A proline set within a helix, right beside a tryptophan, is the landmark of this site on enamine/imine deaminase. Small alanines and several acidic side chains surround it, and the binder is a 118-residue nanobody.

Target sequence: MSITRIEMGPRMSQAVAHGSTVYLAGQVADDPKGKTVTEQTAQILGQIDRLLAAAGTDKTKILMATIYLADIATFAEMNAAWEPWVAAGNTPARATVEAKLVTPDYRVEIAVIAAR

Starting nanobody: QVQLQESGGGLVQAGGSLRLSCAASGTVDSINYMGWYRQAPGKERELVAGIFSNGRTYYADSVKSRFTISRDNAKNTVYLQMNSLKPEDTAVYYCAAITKSNPYSLYWGQGTQVTVSS

Predicted structure:
């Protein structure tokens, strides 16, 4: 099966499609400084929608979402952006855990696997 | 474009009550989420309470059972009833919204000061 790379850089691609499956790089907010967890999550969800569209799919086809929070106490702040966005009737499998992210400005990271 | 206007803030003694209002106006769109956030001096802005278009609500643990969020869809207005106020509730309170047509960012009000004296 062919492999398609989307927004490929020297270290990684933002999305990789293989057959009927699409893998997104972990997304952090493009503009994280001074932003709430809700705002960073909203930015990330827009980035995810754009990458899924570029791969020929959409959020109704998300299989798995892994959410990393810098502070697990912010779970509800993340959900404030997630719940209005998620596809009614087509919610993905989801895991949410605490993790130290690569810089202190990032409060949320989301990795997605989708069908197409 | 949506504008949010908070009202109802002020000075109150500990144990007292306040009711905050947030009215949405401007280019009308389905509002999928409205929430109240607060920011005390030297602290990060934090979520206090939220209400989704399907009626589900969220409350931070620190305000659970004391605060109640509600909405009036006819007026595009959300309310925060704050009872049994404590000095640690002192903050600027901000209304925020996520709309159907702009789901990737938040609209913010300008904030209203709540000060709880001991």
């Amino acid at each position: 099966m062919s492999i398609t790379r989307i927004e490929m850089g020297p270290r990684m691609s933002q999305a990789v499609a293989h057959g009927s499956t699409v893998y997104l790089a972990g997304q952090v907010a493009d503009d994280p400084k001074g932003k709430t967890v809700t705002e960073q999550t909203a930015q990330i969800l827009g980035q995810i929608d754009r990458l899924l569209a570029a791969a020929g799919t959409d959020k109704t086809k998300i299989l798995m979402a892994t959410i990393y929070l810098a502070d697990i106490a912010t779970f509800a702040e993340m959900n404030a952006a997630w719940e209005p966005w998620v596809a009614a009737g087509n919610t993905p499998a989801r895991a949410t855990v605490e993790a130290k992210l690569v810089t202190p400005d990032y409060r949320v990271e989301i990795a997605v696997i989708a069908a197409r | 474009q949506v504008q949010l206007q908070e009202s109802g803030g002020g000075l109150v003694q500990a144990g007292g009550s306040l009711r905050l209002s947030c009215a949405a106006s401007g280019t009308v769109d389905s509002i999928n989420y409205m929430g109240w956030y607060r920011q005390a001096p030297g602290k990060e802005r934090e979520l206090v309470a939220g209400i989704f278009s399907n009626g589900r609500t969220y409350y931070a643990d620190s305000v659970k059972s004391r605060f109640t969020i509600s909405r009036d869809n006819a007026k595009n207005t959300v309310y925060l009833q704050m009872n049994s106020l404590k000095p640690e509730d002192t903050a600027v309170y901000y209304c925020a919204a996520i709309t159907k047509s702009n789901p990737y960012s938040l609209y913010w009000g300008q904030g209203t000061q709540v000060t709880v004296s001991s």

The structures and binding changes described here all come from computation, with nothing measured at the bench. Numbering runs sequentially along each chain, not by an antibody scheme.

At the start, binder N32, Y33, F52, Y58 and I98 cover the target stretch from A76 to P84, and binder R56 forms a salt bridge with target E83. In CDR3, Y104 reaches target L45, G46 and D49, while L106 rests on target T38 and E39. Framework residues add further contacts. Each candidate is built from, and compared with, the best design so far, called the parent.

## Candidate 1: CDR3 neighbours

With S105->A and L106->I, predicted affinity decreases sharply. In the parent, S105 grazes target A42 and L106 lies against target T38 and E39. Isoleucine branches closer to the backbone and may fit less well, but the candidate has no reliable pose to confirm that.

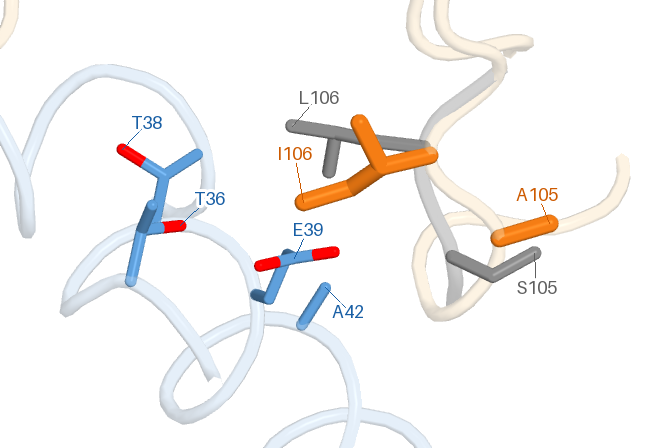
L106->I and S105->A overlaid on the parent's pose, with old side chains gray, new ones orange, and target T36, T38, E39 and A42 blue. Each close-up shows one of several predicted models, with close polar atoms joined by dashes; only those that persist from model to model count as bonds in the text.

## Candidate 2: two tyrosines

Y33->F and Y104->I are predicted to improve binding greatly. F33, in CDR1, keeps the contact with target A80 without a hydroxyl. I104 leaves target L45, G46 and D49, giving up a hydrogen bond, and settles on A42, A81, P84 and W85. Binder I98 shifts from target A81 to A80, binder N102 gains a hydrogen bond to target K59, and binder F52 loses target P84.

Both new side chains plausibly suit their nonpolar surroundings, though the credit cannot be divided. This becomes the parent.

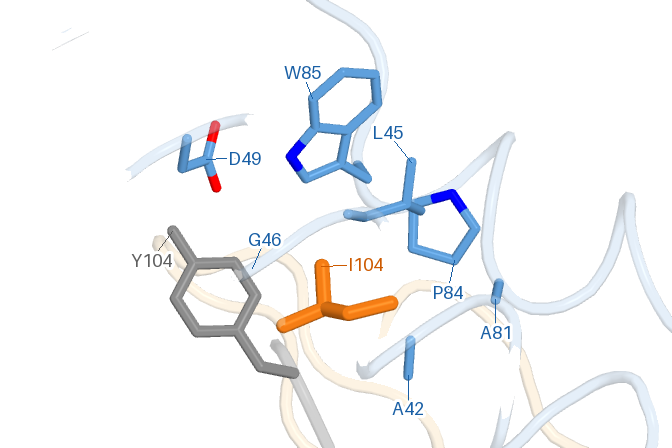
Y104->I among target A42, L45, G46, D49, A81, P84 and W85.

## Candidate 3: positions 58 and 99

Computed binding goes down steeply with Y58->F and T99->M. The parent's Y58, in CDR2, sits on target A76, and its T99 only brushes target P84. One substitution removes a hydroxyl and the other adds length, but with no dependable pose the cause stays open.

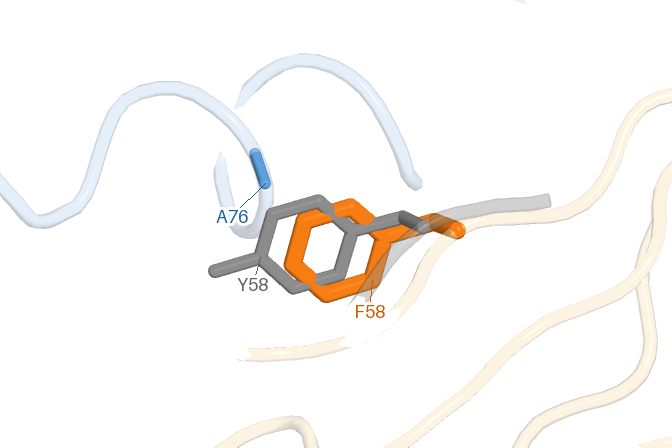
Y58->F beside target A76.

## Candidate 4: positions 101 and 104

S101->D with I104->V brings a large decrease in predicted affinity. Residue 101 has no lasting target contact in either form. The shorter V104 keeps target W85 but loses A42, A81 and P84. Reduced packing is a likely contributor, although adding negative charge near an acidic site could also matter.

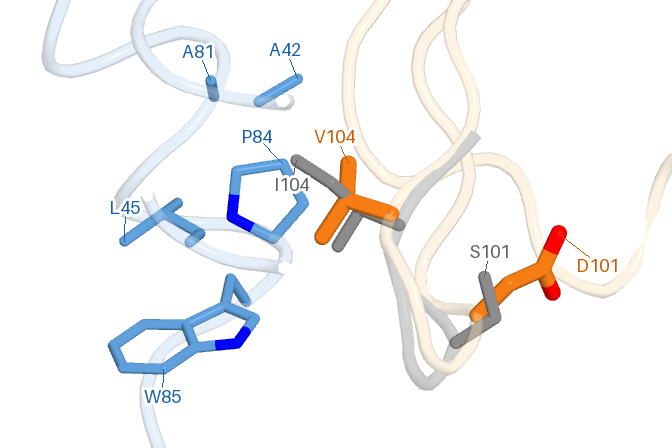
I104->V and S101->D with target A42, L45, A81, P84 and W85.

## Candidate 5: positions 52 and 106

The pair F52->I and L106->Y is predicted to impair binding severely. In the parent, the F52 ring covers target A80 and E83, and L106 meets target T38. Losing a flat ring in one place and adding a bulky one in another could each spoil the fit, but the candidate cannot be placed with confidence.

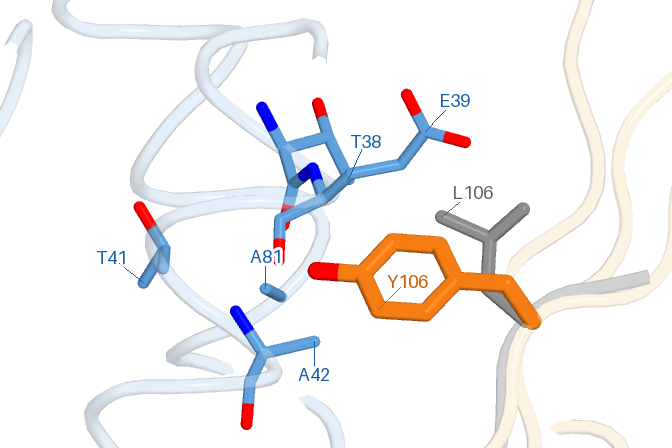
L106->Y overlaid on the parent's pose, near target T38, E39 and A42.

## Candidate 6: positions 32, 102 and 104

Predicted affinity decreases with N32->K, N102->K and I104->Y. K32 touches target P84 as the asparagine does. K102 loses the hydrogen bond to target K59, which now shares its charge. Y104 contacts target A42 and W85 and hydrogen-bonds to the backbone of A81, but lacks isoleucine's contact with P84. Either CDR3 substitution could account for the drop.

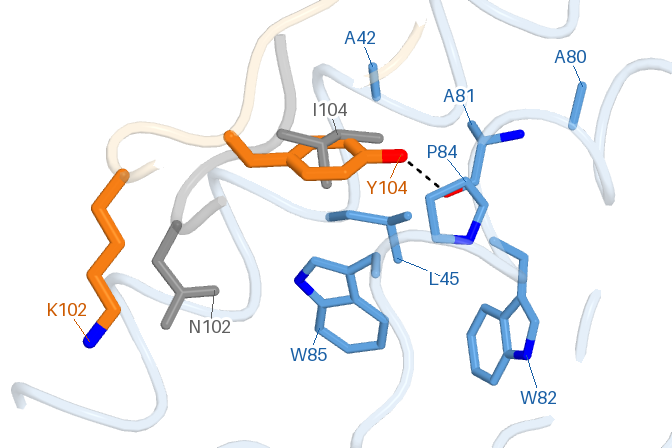
I104->Y and N102->K with target residues including A42, A81, P84 and W85.

## Candidate 7: positions 32, 58 and 104

Combine N32->K, Y58->I and I104->Y, and computed binding goes up. K32 stays on target P84, while I58 reaches target A80 as well as A76. Y104 returns to target L45 and G46 and its hydrogen bond with D49. Binder F52 regains target P84, whereas binder I98 loses target A80 and binder N102 loses target K59.

Candidate 6 shares two of these substitutions, so the difference lies in adding I58, keeping N102, or both. An aliphatic side chain across two alanines is a plausible fit. All three substitutions carry forward into the new parent.

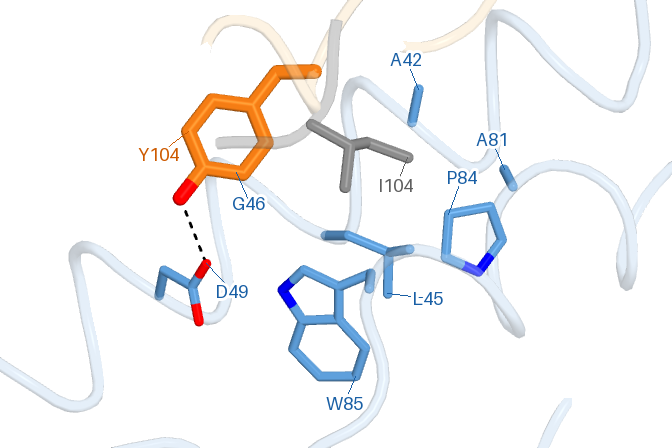
I104->Y among target A42, L45, G46, D49 and W85.

## Candidate 8: positions 33 and 56

F33->Y and R56->S lower predicted affinity substantially. Y33 still meets target A80, and binder Y104 picks up target W85, but S56 makes no stable contact. The missing salt bridge to target E83 is the natural suspect, though the restored hydroxyl at 33 may add to the cost.

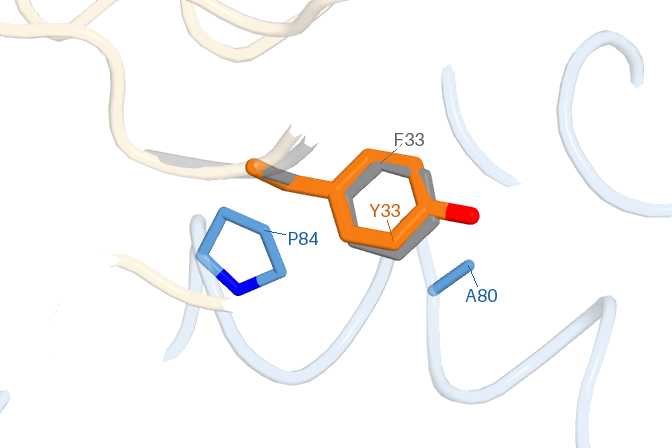
F33->Y beside target A80 and P84.

## Candidate 9: positions 33, 52 and 56

A steep fall in computed binding follows F33->L, F52->Q and R56->K. The parent covers target A80, E83 and P84 with these two rings and the arginine. Lysine keeps the charge, but both aromatic faces disappear, which may undo the patch. No trustworthy pose emerges to check this.

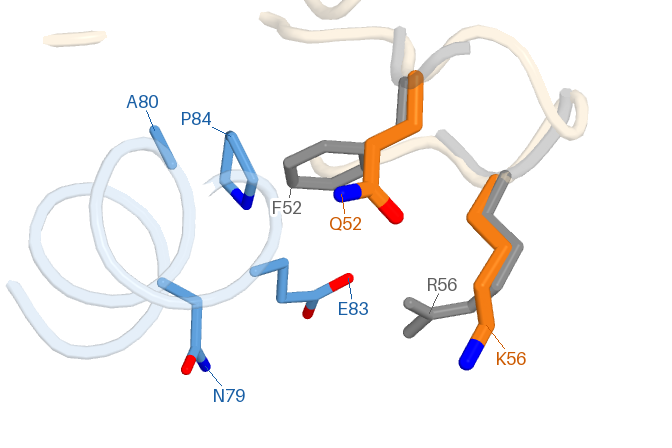
F52->Q and R56->K overlaid on the parent's pose, with target N79, A80, E83 and P84.

## Candidate 10: positions 56 and 104

R56->L plus Y104->H is predicted to impair binding heavily. H104 retains the contacts with target L45, G46 and D49, hydrogen bond included. The uncharged L56 loses the salt bridge to target E83 and finds no steady replacement. That points toward position 56, without clearing the smaller ring at 104.

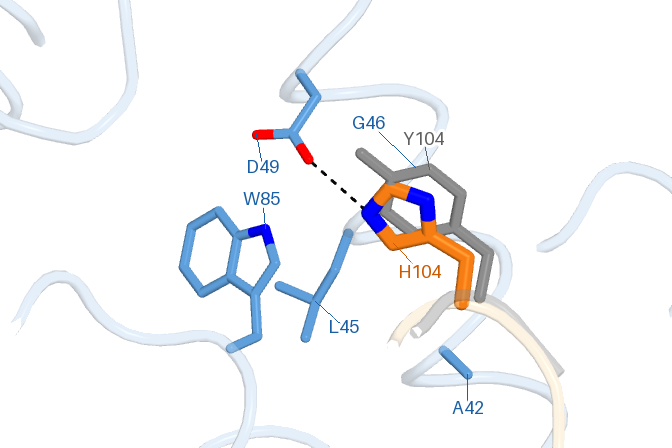
Y104->H with target A42, L45, G46, D49 and W85.

## Candidate 11: positions 32, 59 and 98

Predicted affinity drops far below the parent's with K32->S, Y59->F and I98->R. Beforehand, K32 and I98 both contact target P84, and Y59 skims target A76. A long, charged arginine may be awkward against the nonpolar proline ring, although the candidate's placement is uncertain.

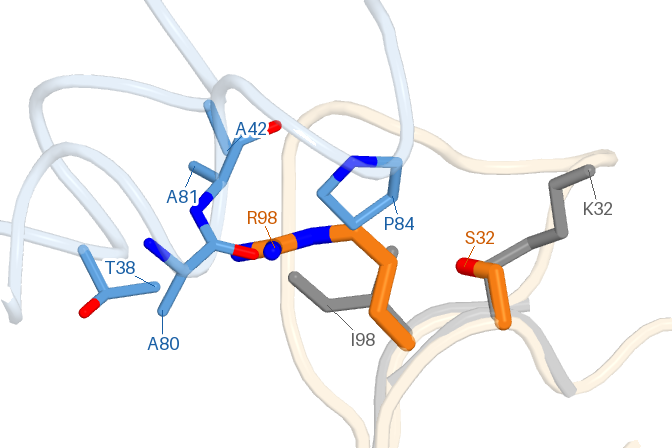
I98->R and K32->S overlaid on the parent's pose, near target A80, A81 and P84.

## Candidate 12: positions 56, 98 and 106

Together, R56->N, I98->F and L106->R send computed binding sharply down. They remove the charge paired with target E83, enlarge the residue on target P84, and replace the leucine on target T38 and E39. Arginine might seem a good partner for E39, but no convincing complex supports that idea.

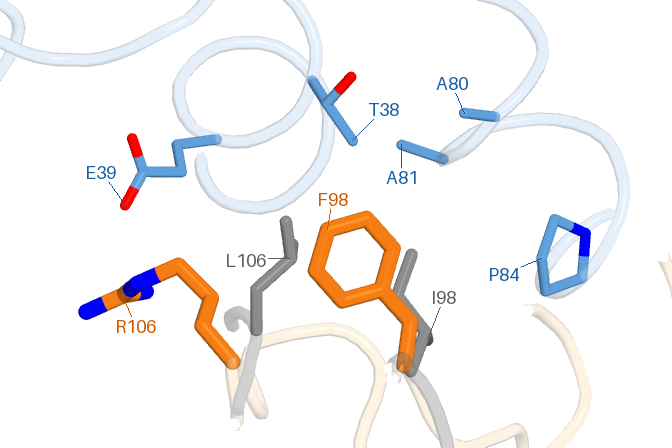
L106->R and I98->F overlaid on the parent's pose, with target T38, E39, A80, A81 and P84.

## Candidate 13: positions 52 and 98

For F52->Y with I98->L, predicted affinity decreases greatly. Y52 keeps target A80, E83 and P84 and adds a hydrogen bond to the backbone of N79, while L98 stays on target P84. The only loss is binder Y104's packing against target D49, so the contacts do not explain so large a drop.

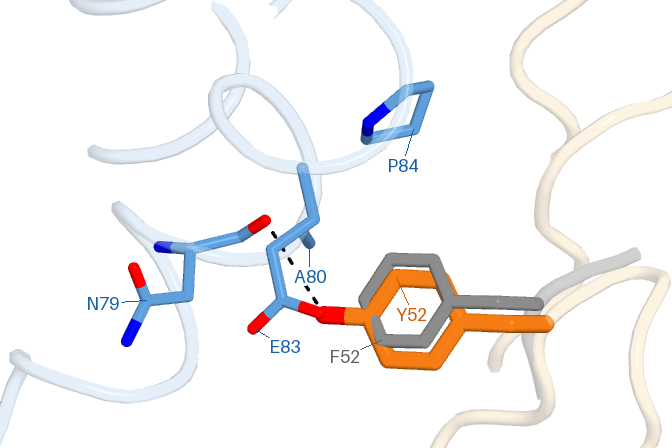
F52->Y with target N79, A80, E83 and P84.

## Candidate 14: positions 33, 98 and 101

F33->Y, I98->L and S101->G are predicted to weaken binding drastically. The parent's F33 and I98 meet target A80 and P84 respectively, while S101 has no steady partner. The pose is unresolved, but Y33 and L98 each recur from an earlier losing candidate, and glycine may loosen CDR3.

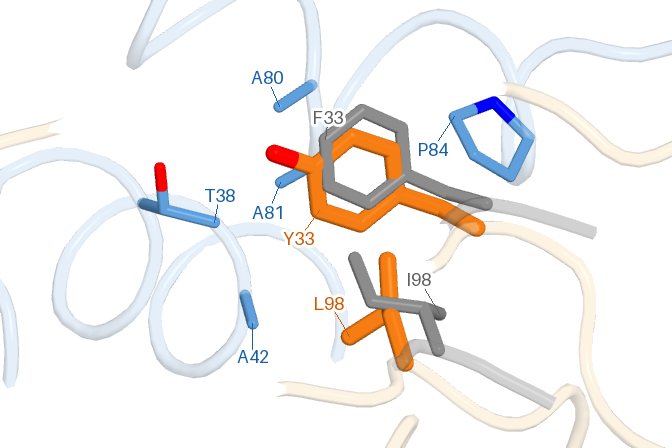
I98->L and F33->Y near target A80, A81 and P84.

## Candidate 15: positions 98 and 104

Computed binding falls a long way with I98->V and Y104->F. V98 still touches target P84. F104 remains on target L45, G46 and D49 and adds W85, but cannot hydrogen-bond to D49. Leaving that carboxylate beside a bare ring may be costly, as may shortening residue 98.

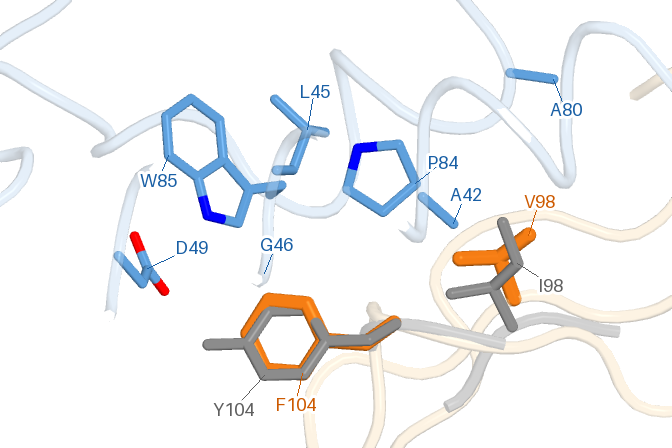
Y104->F and I98->V with target L45, G46, D49, P84 and W85.

## Candidate 16: positions 33, 104 and 106

A large loss of predicted affinity accompanies F33->H, Y104->F and L106->G. The ring on target A80 becomes more polar, the hydroxyl bonded to target D49 goes, and so does the side chain on target T38 and E39. Any of these could matter, and the binding geometry is too uncertain to tell.

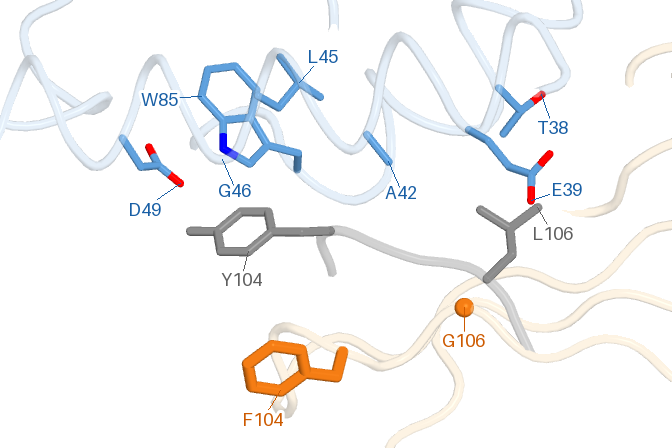
Y104->F and L106->G overlaid on the parent's pose, with target T38, E39, L45, G46 and D49.

## Candidate 17: positions 56, 58 and 105

R56->G, I58->V and S105->T are predicted to impair binding strongly. Glycine gives up the salt bridge to target E83, and V58 loses target A80 while only grazing A76. T105 lacks serine's faint contact with target A42. The thinner CDR2 interface seems the likeliest explanation.

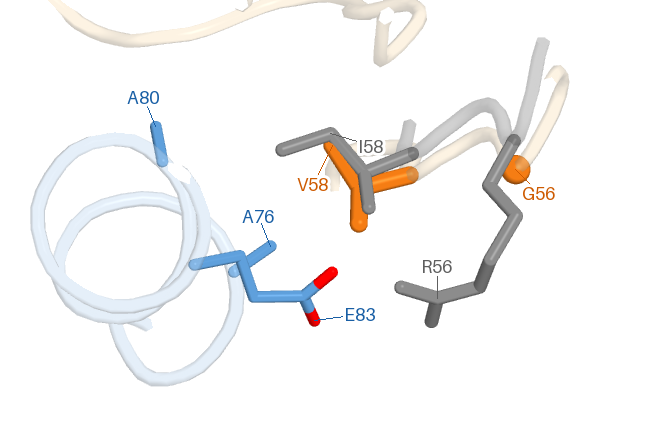
I58->V and R56->G with target A76, A80 and E83.

## Candidate 18: three in a row in CDR3

With P103->F, Y104->L and S105->W, computed binding goes down. Neither new aromatic holds a target contact, where proline and serine both brush target A42. L104 trades target L45, G46 and D49 for A42, A81, P84 and W85. Binder I98 moves from target P84 to A80, and binder K100 meets target W85 but nears the like-charged K59. I104 uses the same patch as L104 in candidate 2, so relocation alone is an incomplete explanation, and repulsion may contribute.

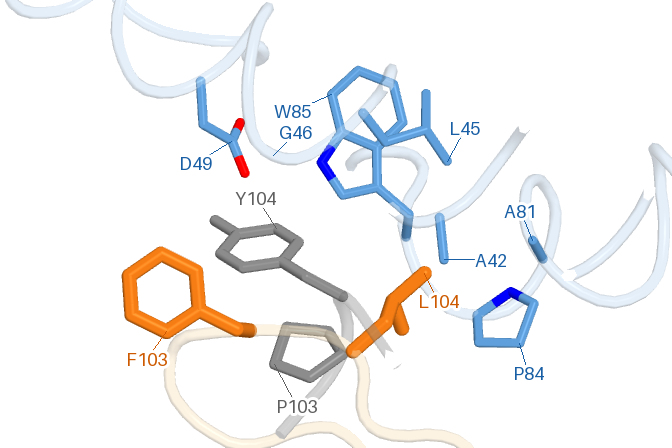
Y104->L and P103->F among target A42, L45, D49, A81, P84 and W85.

## Candidate 19: positions 56 and 106

Predicted affinity decreases steeply with R56->L and L106->N. Target E83 loses its charged partner, and a polar amide replaces the leucine on target T38 and E39. Both patches may suffer, though there is no credible pose to inspect.

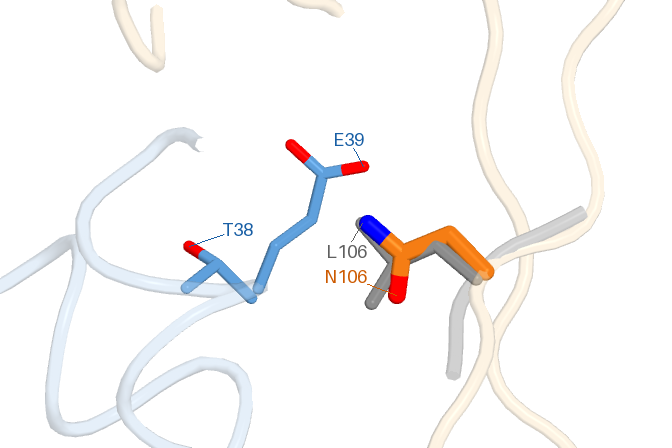
L106->N overlaid on the parent's pose, beside target T38 and E39.

## What this target wants

The best design overall is candidate 7, with predicted affinity far above the start and a confidently modelled interface. Its net substitutions are N32->K, Y33->F and Y58->I, since position 104 ends up as tyrosine again.

Final nanobody: QVQLQESGGGLVQAGGSLRLSCAASGTVDSIKFMGWYRQAPGKERELVAGIFSNGRTIYADSVKSRFTISRDNAKNTVYLQMNSLKPEDTAVYYCAAITKSNPYSLYWGQGTQVTVSS

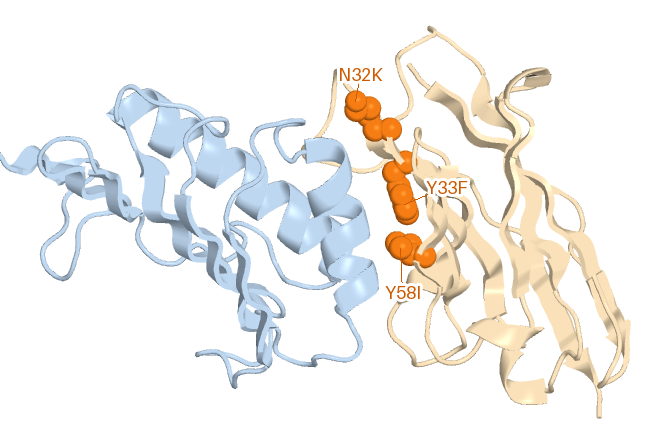
The whole final complex, target pale blue and binder pale orange, with side chains that differ from the start as orange spheres.

The predictions favor nonpolar cover over target A76, A80 and P84, supplied by binder F33, F52, I58 and I98, with K32 alongside. They also favor R56 paired with target E83, and L106 against target T38 and E39. Binder Y104 offers a ring to target L45 and G46 and a hydroxyl to D49, although isoleucine on the neighbouring patch also appears in an improved design. In the framework, Y37, R45, L47 and W108 engage target T36, T38, E39, A76 and E77, and no alternatives are tested there.

The clearest things to avoid are replacing R56 or L106, as every candidate that does so loses heavily in computed binding. Even conservative substitutions at binder 52 and 98 appear only in losing candidates, and extra aromatics at 103 and 105 find no steady partner. Because substitutions always arrive in groups, treat these as patterns across predictions, not as proven effects of single residues.